Q: The target is an archaeal HK97 gp10 family phage protein, or possibly one domain of it: MYNWEDRVFRYGRGKIMISAETFRDAYRIIKESARNGNYIYYSEVMDKLKRLGHRKINRGTIGGIVGEVSIMVANSTNPSVYPSAIVVKKNSIEPGKGFWGLDRGTNPPSMVPPDKRREALSEYQETVFSRVDEW

The starting binder is a nanobody: QVQLQESGGGLVQPGGSLRLSCAASGRTDGILTMSWFRQAPGKEREFVATAYRDDGSIFYADSVQGRFTVSRDNAKNTVYLQMNSLKPEDTAVYYCAIVKLDDEGRPRLYWGQGTQVTVSS

Backbone model:
């Protein structure tokens, strides 16, 4: 069980608060997809969160939301699992650039050199699926 | 939908070679990657190699780099894993995996049933 917390994200001079419940539900959405062997689009995570009544769900916030899921899970798994590795751009198996900025856990994506990212991605994604009962 | 069938496994002495095949049938449009994984007894499944369709890049795990080669026959919807200089630590069940787009354009992971490779003197 994870202790989700409200987070404030900064956008220029503005701020957006995302609730703990939003992160919890994003985690559940990603975990359900992983259990079924499915990648999931950012747009699908957004749509499911909106159907659950969450506010401030858009292209500007979704990257931070799924990134927080990965930070929480990576800090609680050893070796770390990064669930946002399976949240991908439409018609692709690649996550957004923000995935490669994750700097927590035992094997953080931020330490992977750009020319090694495609190789590393296969392993990140496989661990999300194969270890779904651990996270 | 899509189905994957591995073949070509068997028993081989150290230093020997095997060629694995993975034939895809059914709905084979929209393939994004074709990969090989393996699982040795008592160990977690591990990455062996991945071929990306979009730019043709191929990546190998460090433990097999230089010994294993992935190739593809698009006319037969088949991917191959040529395994040379085999070592006892290569003993495992080898799995083919693909990621393809489904009817809604979502990538999905599909697994074959596996083929046993045993390297023993």

Where do they meet?

A: The nanobody covers two target loops, around Tyr39 and Ile93, and a helical stretch bearing Arg118, Ser122 and Glu126. All structures and outcomes here are computed, not measured. Numbering runs sequentially along each chain, without an antibody scheme. Each mutant is compared with the reference, the best design so far.

Q: What does p.Gly105Met do in the binder's CDR3?

A: Predicted binding is essentially unchanged, so Gly105 stays. Both residues hydrogen-bond to target Tyr41 through their backbone, which may explain the tolerance. A new salt bridge from binder Glu44 to target Arg131 brings no evident gain.

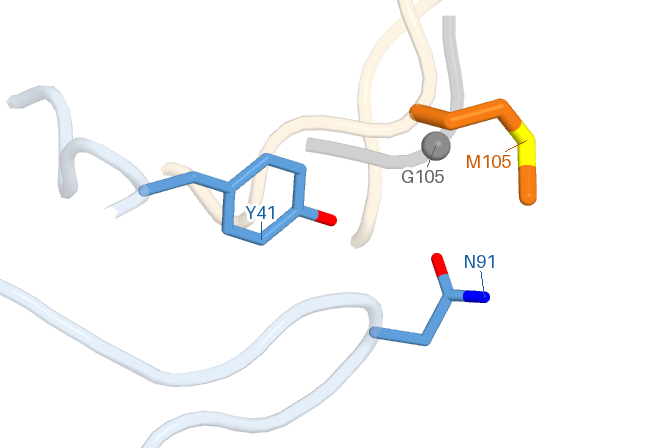
The p.Gly105Met change, with the old residue gray, the new one orange, and target Tyr41 and Asn91 blue. Only one of the repeated predictions is pictured each time, with dashes for its possible hydrogen bonds; only those that persist from model to model count as bonds in the text.

Q: And p.Tyr52Glu in CDR2?

A: This mutant is a poorer predicted binder. Tyr52 rests against target Ile93 and Arg118 and hydrogen-bonds to the arginine's backbone. The mutant cannot be placed reliably, but a negative charge seems no substitute for the ring.

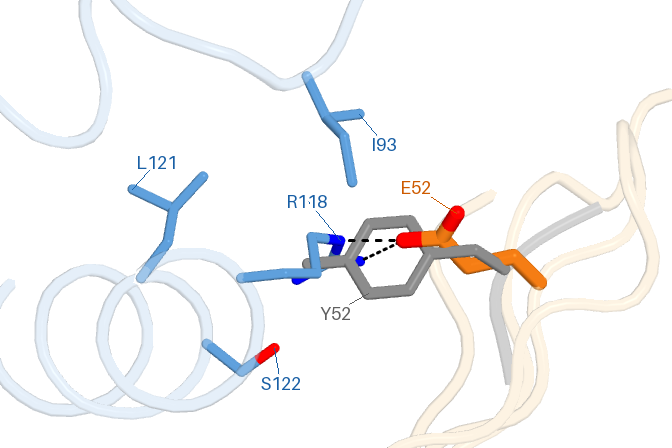
The p.Tyr52Glu change beside target Ile93, Arg118, Leu121 and Ser122.

Q: What about p.Asp55Ile, in the same loop?

A: It is predicted to destabilize the complex. Asp55 forms a salt bridge with target Arg118, which isoleucine cannot do. That loss is a likely cause, though the mutant's contacts are uncertain.

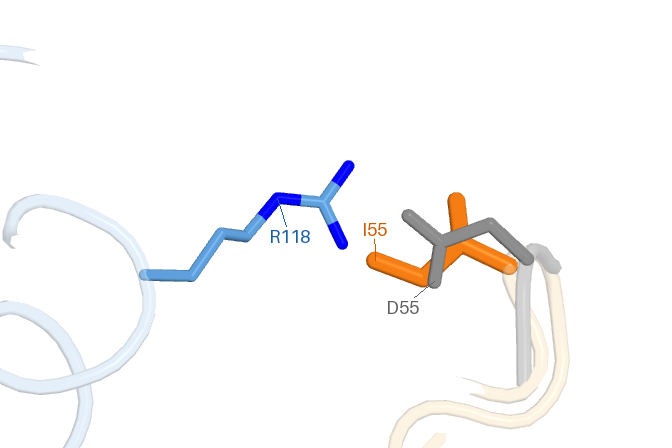
The p.Asp55Ile change with target Arg118.

Q: And p.Asp55Glu?

A: Glutamate also makes a poorer predicted binder, with no dependable pose. It keeps the charge but is one carbon longer, suggesting that pairing with target Arg118 depends on reach too.

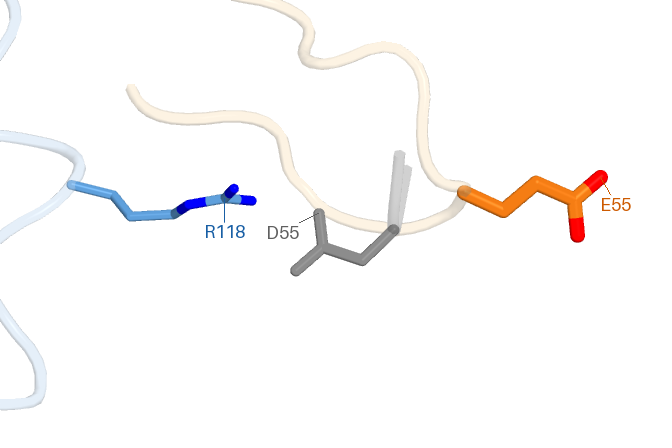
The p.Asp55Glu change near target Arg118, overlaid on the reference pose.

Q: How does p.Leu32Asp fare in CDR1?

A: The change is predicted to destabilize the complex. Leu32 lies against target Ile93. The new arrangement is unresolved, but a carboxylate probably suits that hydrophobic neighbor poorly.

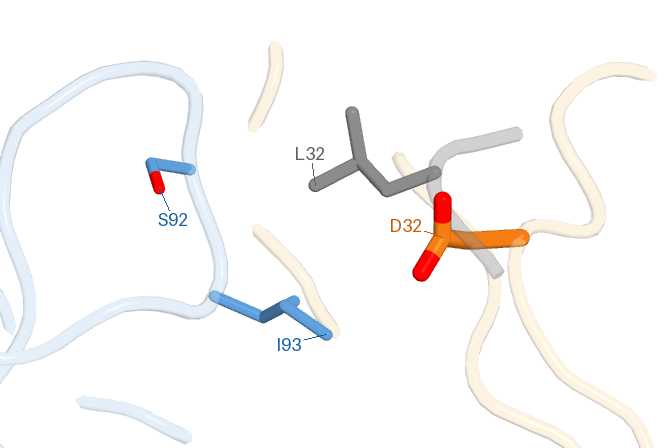
The p.Leu32Asp change beside target Ser92 and Ile93.

Q: What if p.Asp54Ala, p.Asp55Gly, p.Gly105Leu and p.Leu109Lys come together?

A: The result is a poorer predicted binder that cannot be positioned with confidence. It lacks the aspartates that paired with target Arg118 and puts a charge where Leu109 met target Phe129. Either could hurt, but no single change can be blamed.

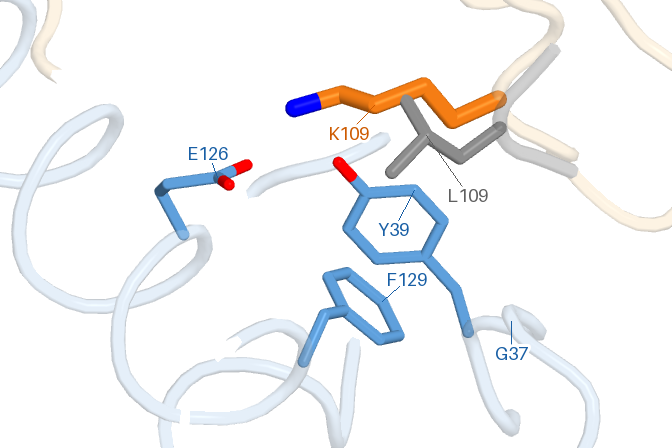
The p.Leu109Lys change with target Gly37, Tyr39, Glu126 and Phe129.

Q: What does p.Arg106Ser do in CDR3?

A: Predicted binding holds about level, and the reference stays. A salt bridge to target Glu44 becomes a hydrogen bond, while binder Pro107 loses contact with target Ile93. A neutral polar partner for that glutamate appears sufficient.

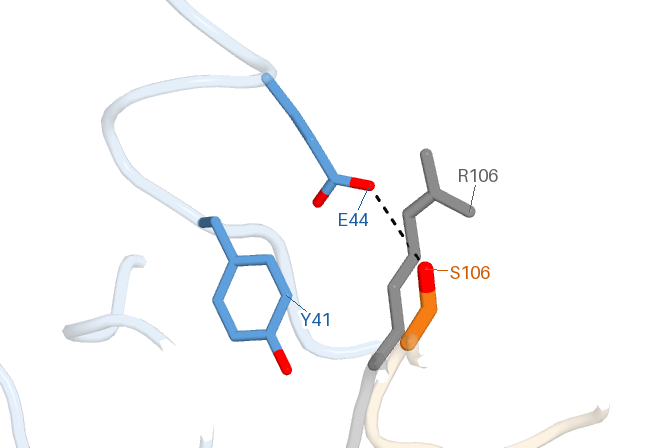
The p.Arg106Ser change near target Tyr41 and Glu44.

Q: And p.Leu109Phe?

A: That is predicted to destabilize the complex. Leu109 makes a backbone-to-backbone hydrogen bond with target Gly37 and nestles against target Phe129. A rigid ring may crowd this spot, though there is no trustworthy pose to confirm it.

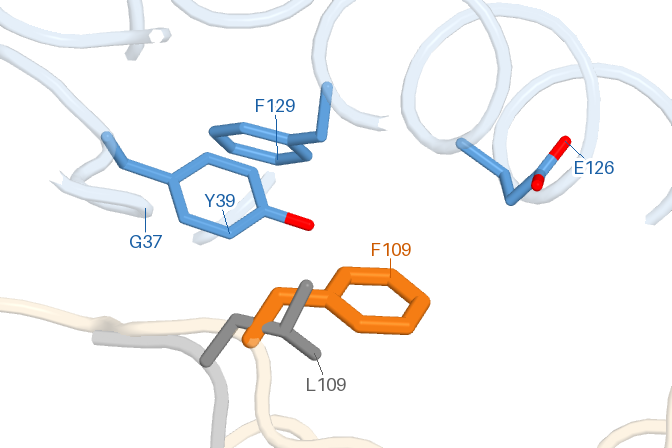
The p.Leu109Phe change among target Gly37, Tyr39, Glu126 and Phe129.

Q: What about p.Asp102Asn, also in CDR3?

A: This mutant is a better predicted binder and becomes the reference. Asp102 has no steady target contact, whereas asparagine grazes target Asn38. Binder Phe47, in the framework, also gains a backbone hydrogen bond to target Glu123. Removing the charge may help, but so light a touch explains little.

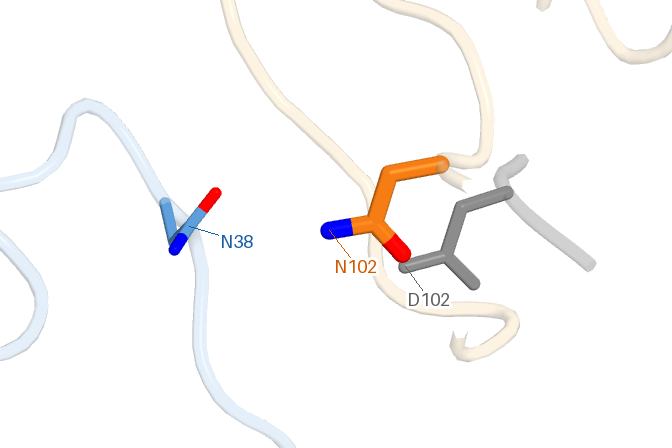
The p.Asp102Asn change beside target Asn38.

Q: With Asn102 in place, what does p.Pro107Trp do?

A: It is predicted to stabilize the complex and is carried forward. Tryptophan keeps proline's backbone hydrogen bond to target Tyr39 and its packing against target Tyr39, Tyr41 and Ile93. It also reaches target Ser92, hydrogen-bonding to its backbone. This apparently outweighs losses elsewhere: binder Phe47 and Thr50 give up hydrogen bonds to target Glu123 and Ser122, and binder Tyr52 leaves target Ile93.

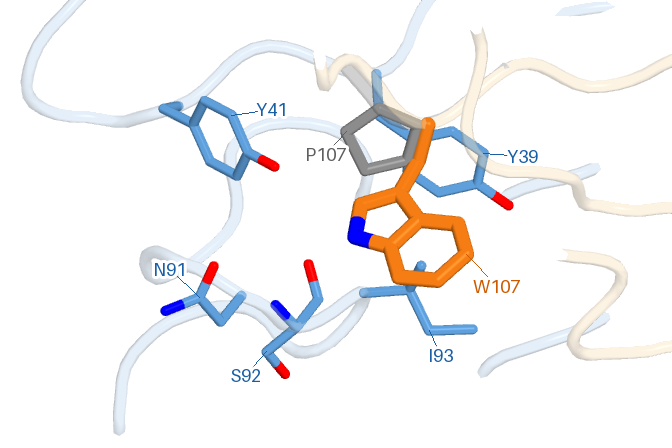
The p.Pro107Trp change with target Tyr39, Tyr41, Ser92 and Ile93.

Q: How about combining p.Thr50Tyr, p.Tyr52Leu, p.Arg108Asn and p.Leu109Phe?

A: That gives a far poorer predicted binder, with no clear pose. In the reference, Thr50 brushes target Ser122, Tyr52 leans on target Arg118, and Arg108 hydrogen-bonds to the backbone of target Asn36. Phe109 is unfavorable alone in the starting design and may contribute, but the effects cannot be separated.

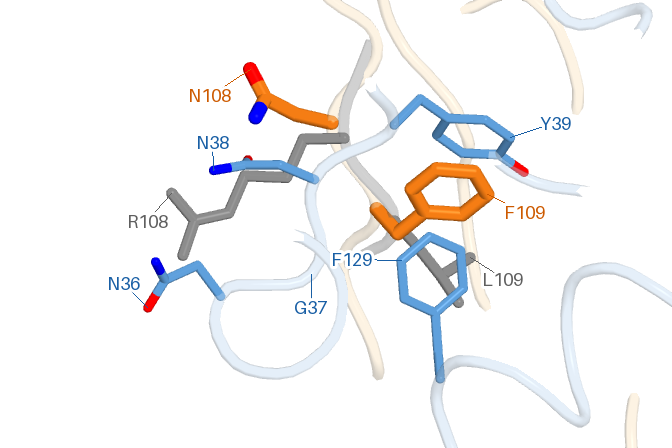
The p.Leu109Phe and p.Arg108Asn changes, overlaid on the reference pose, near target Asn36, Gly37 and Phe129.

Q: And p.Leu32Phe, p.Phe59Tyr, p.Trp107Pro and p.Leu109Ala together?

A: They are predicted to stabilize the complex, and all four enter the reference. Phe32 extends beyond target Ile93 to Asn91 and Ser92, while Tyr59 keeps the packing against target Arg118 and Glu119. Restored Pro107 gives up target Ser92. Ala109 loses the bond to target Gly37 and the contact with target Phe129, only skimming Gly37 and Tyr39. Binder Phe37 and Phe47 gain contacts along the target helix. Phe32 may cover surface that tryptophan vacates, but the credit belongs to the set.

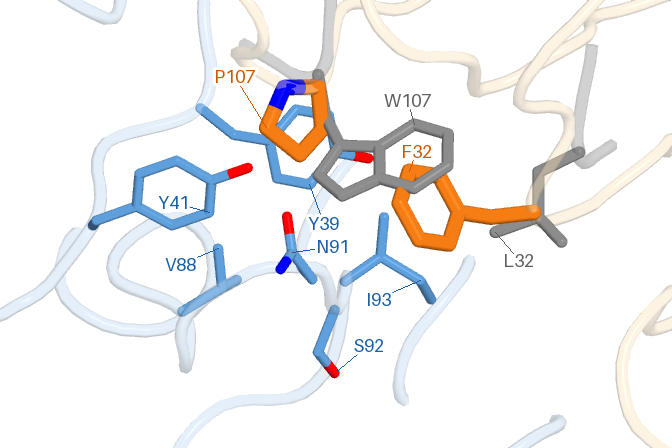
The p.Trp107Pro and p.Leu32Phe changes with target Tyr39, Tyr41, Asn91, Ser92 and Ile93.

Q: What does p.Pro107Met do to this reference?

A: It makes a much poorer predicted binder. Methionine retains the backbone bond to target Tyr39 but trades target Tyr41 for Ser92. Binder Phe32 and Tyr52 lose target Ile93, and binder Arg106 loses target Tyr39, although binder Thr50 regains its hydrogen bond. Proline and tryptophan both offer a ring to target Tyr41, so a flexible chain may seat the loop less well.

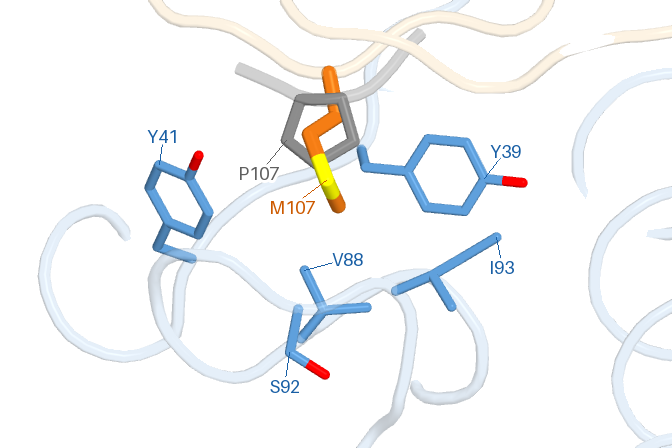
The p.Pro107Met change among target Tyr39, Tyr41, Ser92 and Ile93.

Q: And p.Phe32Ser?

A: Serine is predicted to destabilize the complex greatly. Where the ring spans target Asn91, Ser92 and Ile93, serine scarcely reaches Ile93. Like the aspartate result, this suggests that position 32 needs hydrophobic bulk.

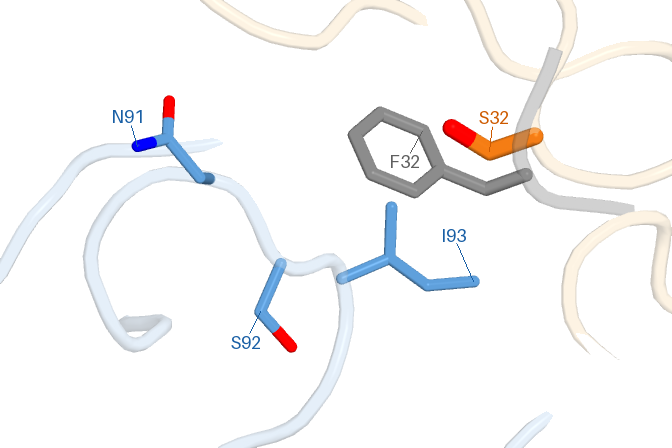
The p.Phe32Ser change beside target Asn91, Ser92 and Ile93.

Q: What about p.Phe32Leu, p.Ser57Trp, p.Pro107Arg and p.Arg108Lys?

A: This mutant is a far poorer predicted binder, and its placement is uncertain. Besides altering packing residues around target Ile93, it replaces Ser57, which hydrogen-bonds to target Arg118, and Arg108, which hydrogen-bonds to target Asn36 and Asn38. Any of these could matter.

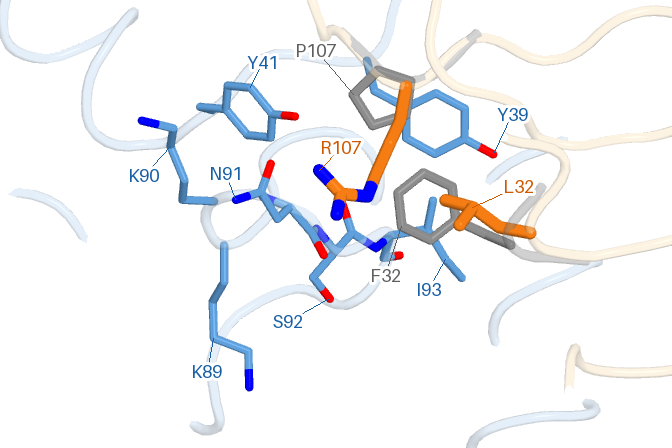
The p.Pro107Arg and p.Phe32Leu changes, overlaid on the reference pose, near target Tyr39, Tyr41 and Ile93.

Q: And p.Tyr52Gln, p.Tyr59Arg, p.Gly105Leu and p.Arg106Ser?

A: Together they are predicted to destabilize the complex severely, leaving no reliable pose. Positions 105 and 106 tolerate single changes in the starting design, so suspicion falls on losing the tyrosines against target Arg118 and adding a positive charge beside it. Neither is tested separately here.

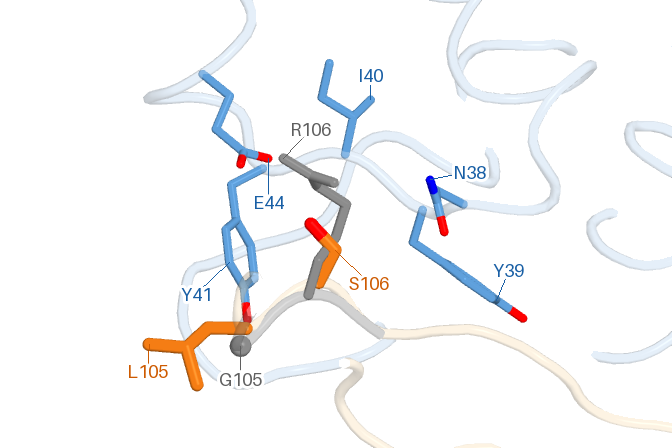
The p.Arg106Ser and p.Gly105Leu changes, overlaid on the reference pose, near target Asn38, Tyr39, Tyr41 and Glu44.

Q: Which design comes out best overall?

A: The one carrying p.Leu32Phe, p.Phe59Tyr, p.Asp102Asn and p.Leu109Ala, a far better predicted binder than the start, with a confidently modelled interface.

Its sequence is: QVQLQESGGGLVQPGGSLRLSCAASGRTDGIFTMSWFRQAPGKEREFVATAYRDDGSIYYADSVQGRFTVSRDNAKNTVYLQMNSLKPEDTAVYYCAIVKLNDEGRPRAYWGQGTQVTVSS

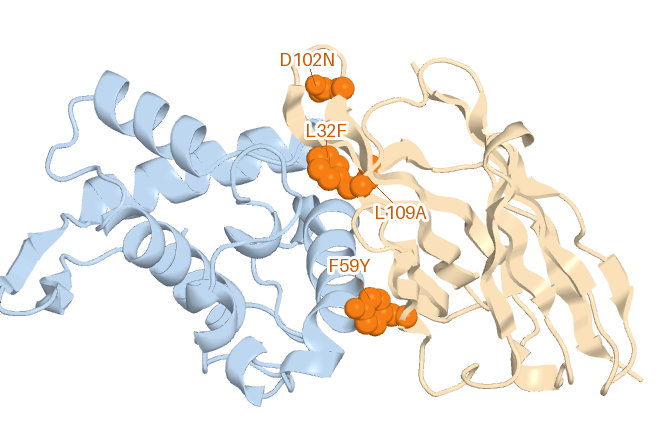
The final complex, with the target pale blue, the binder pale orange and side chains that differ from the start as orange spheres.

Q: What does this target want from a binder?

A: The predictions favor surrounding target Arg118 with short acidic side chains at binder positions 54 and 55 and aromatic rings at 52 and 59. Around target Ile93, they favor a bulky hydrophobic residue at binder position 32, and proline or tryptophan at 107, both of which also reach target Tyr39 and Tyr41. The binder's CDR3 adds backbone hydrogen bonds and fares better with asparagine than aspartate at 102, while framework Phe37 and Phe47 cover the target helix.

In the binder, the predictions argue against small polar residues at 32, glutamate at 52, replacing Asp55 even with glutamate, methionine at 107 and phenylalanine at 109.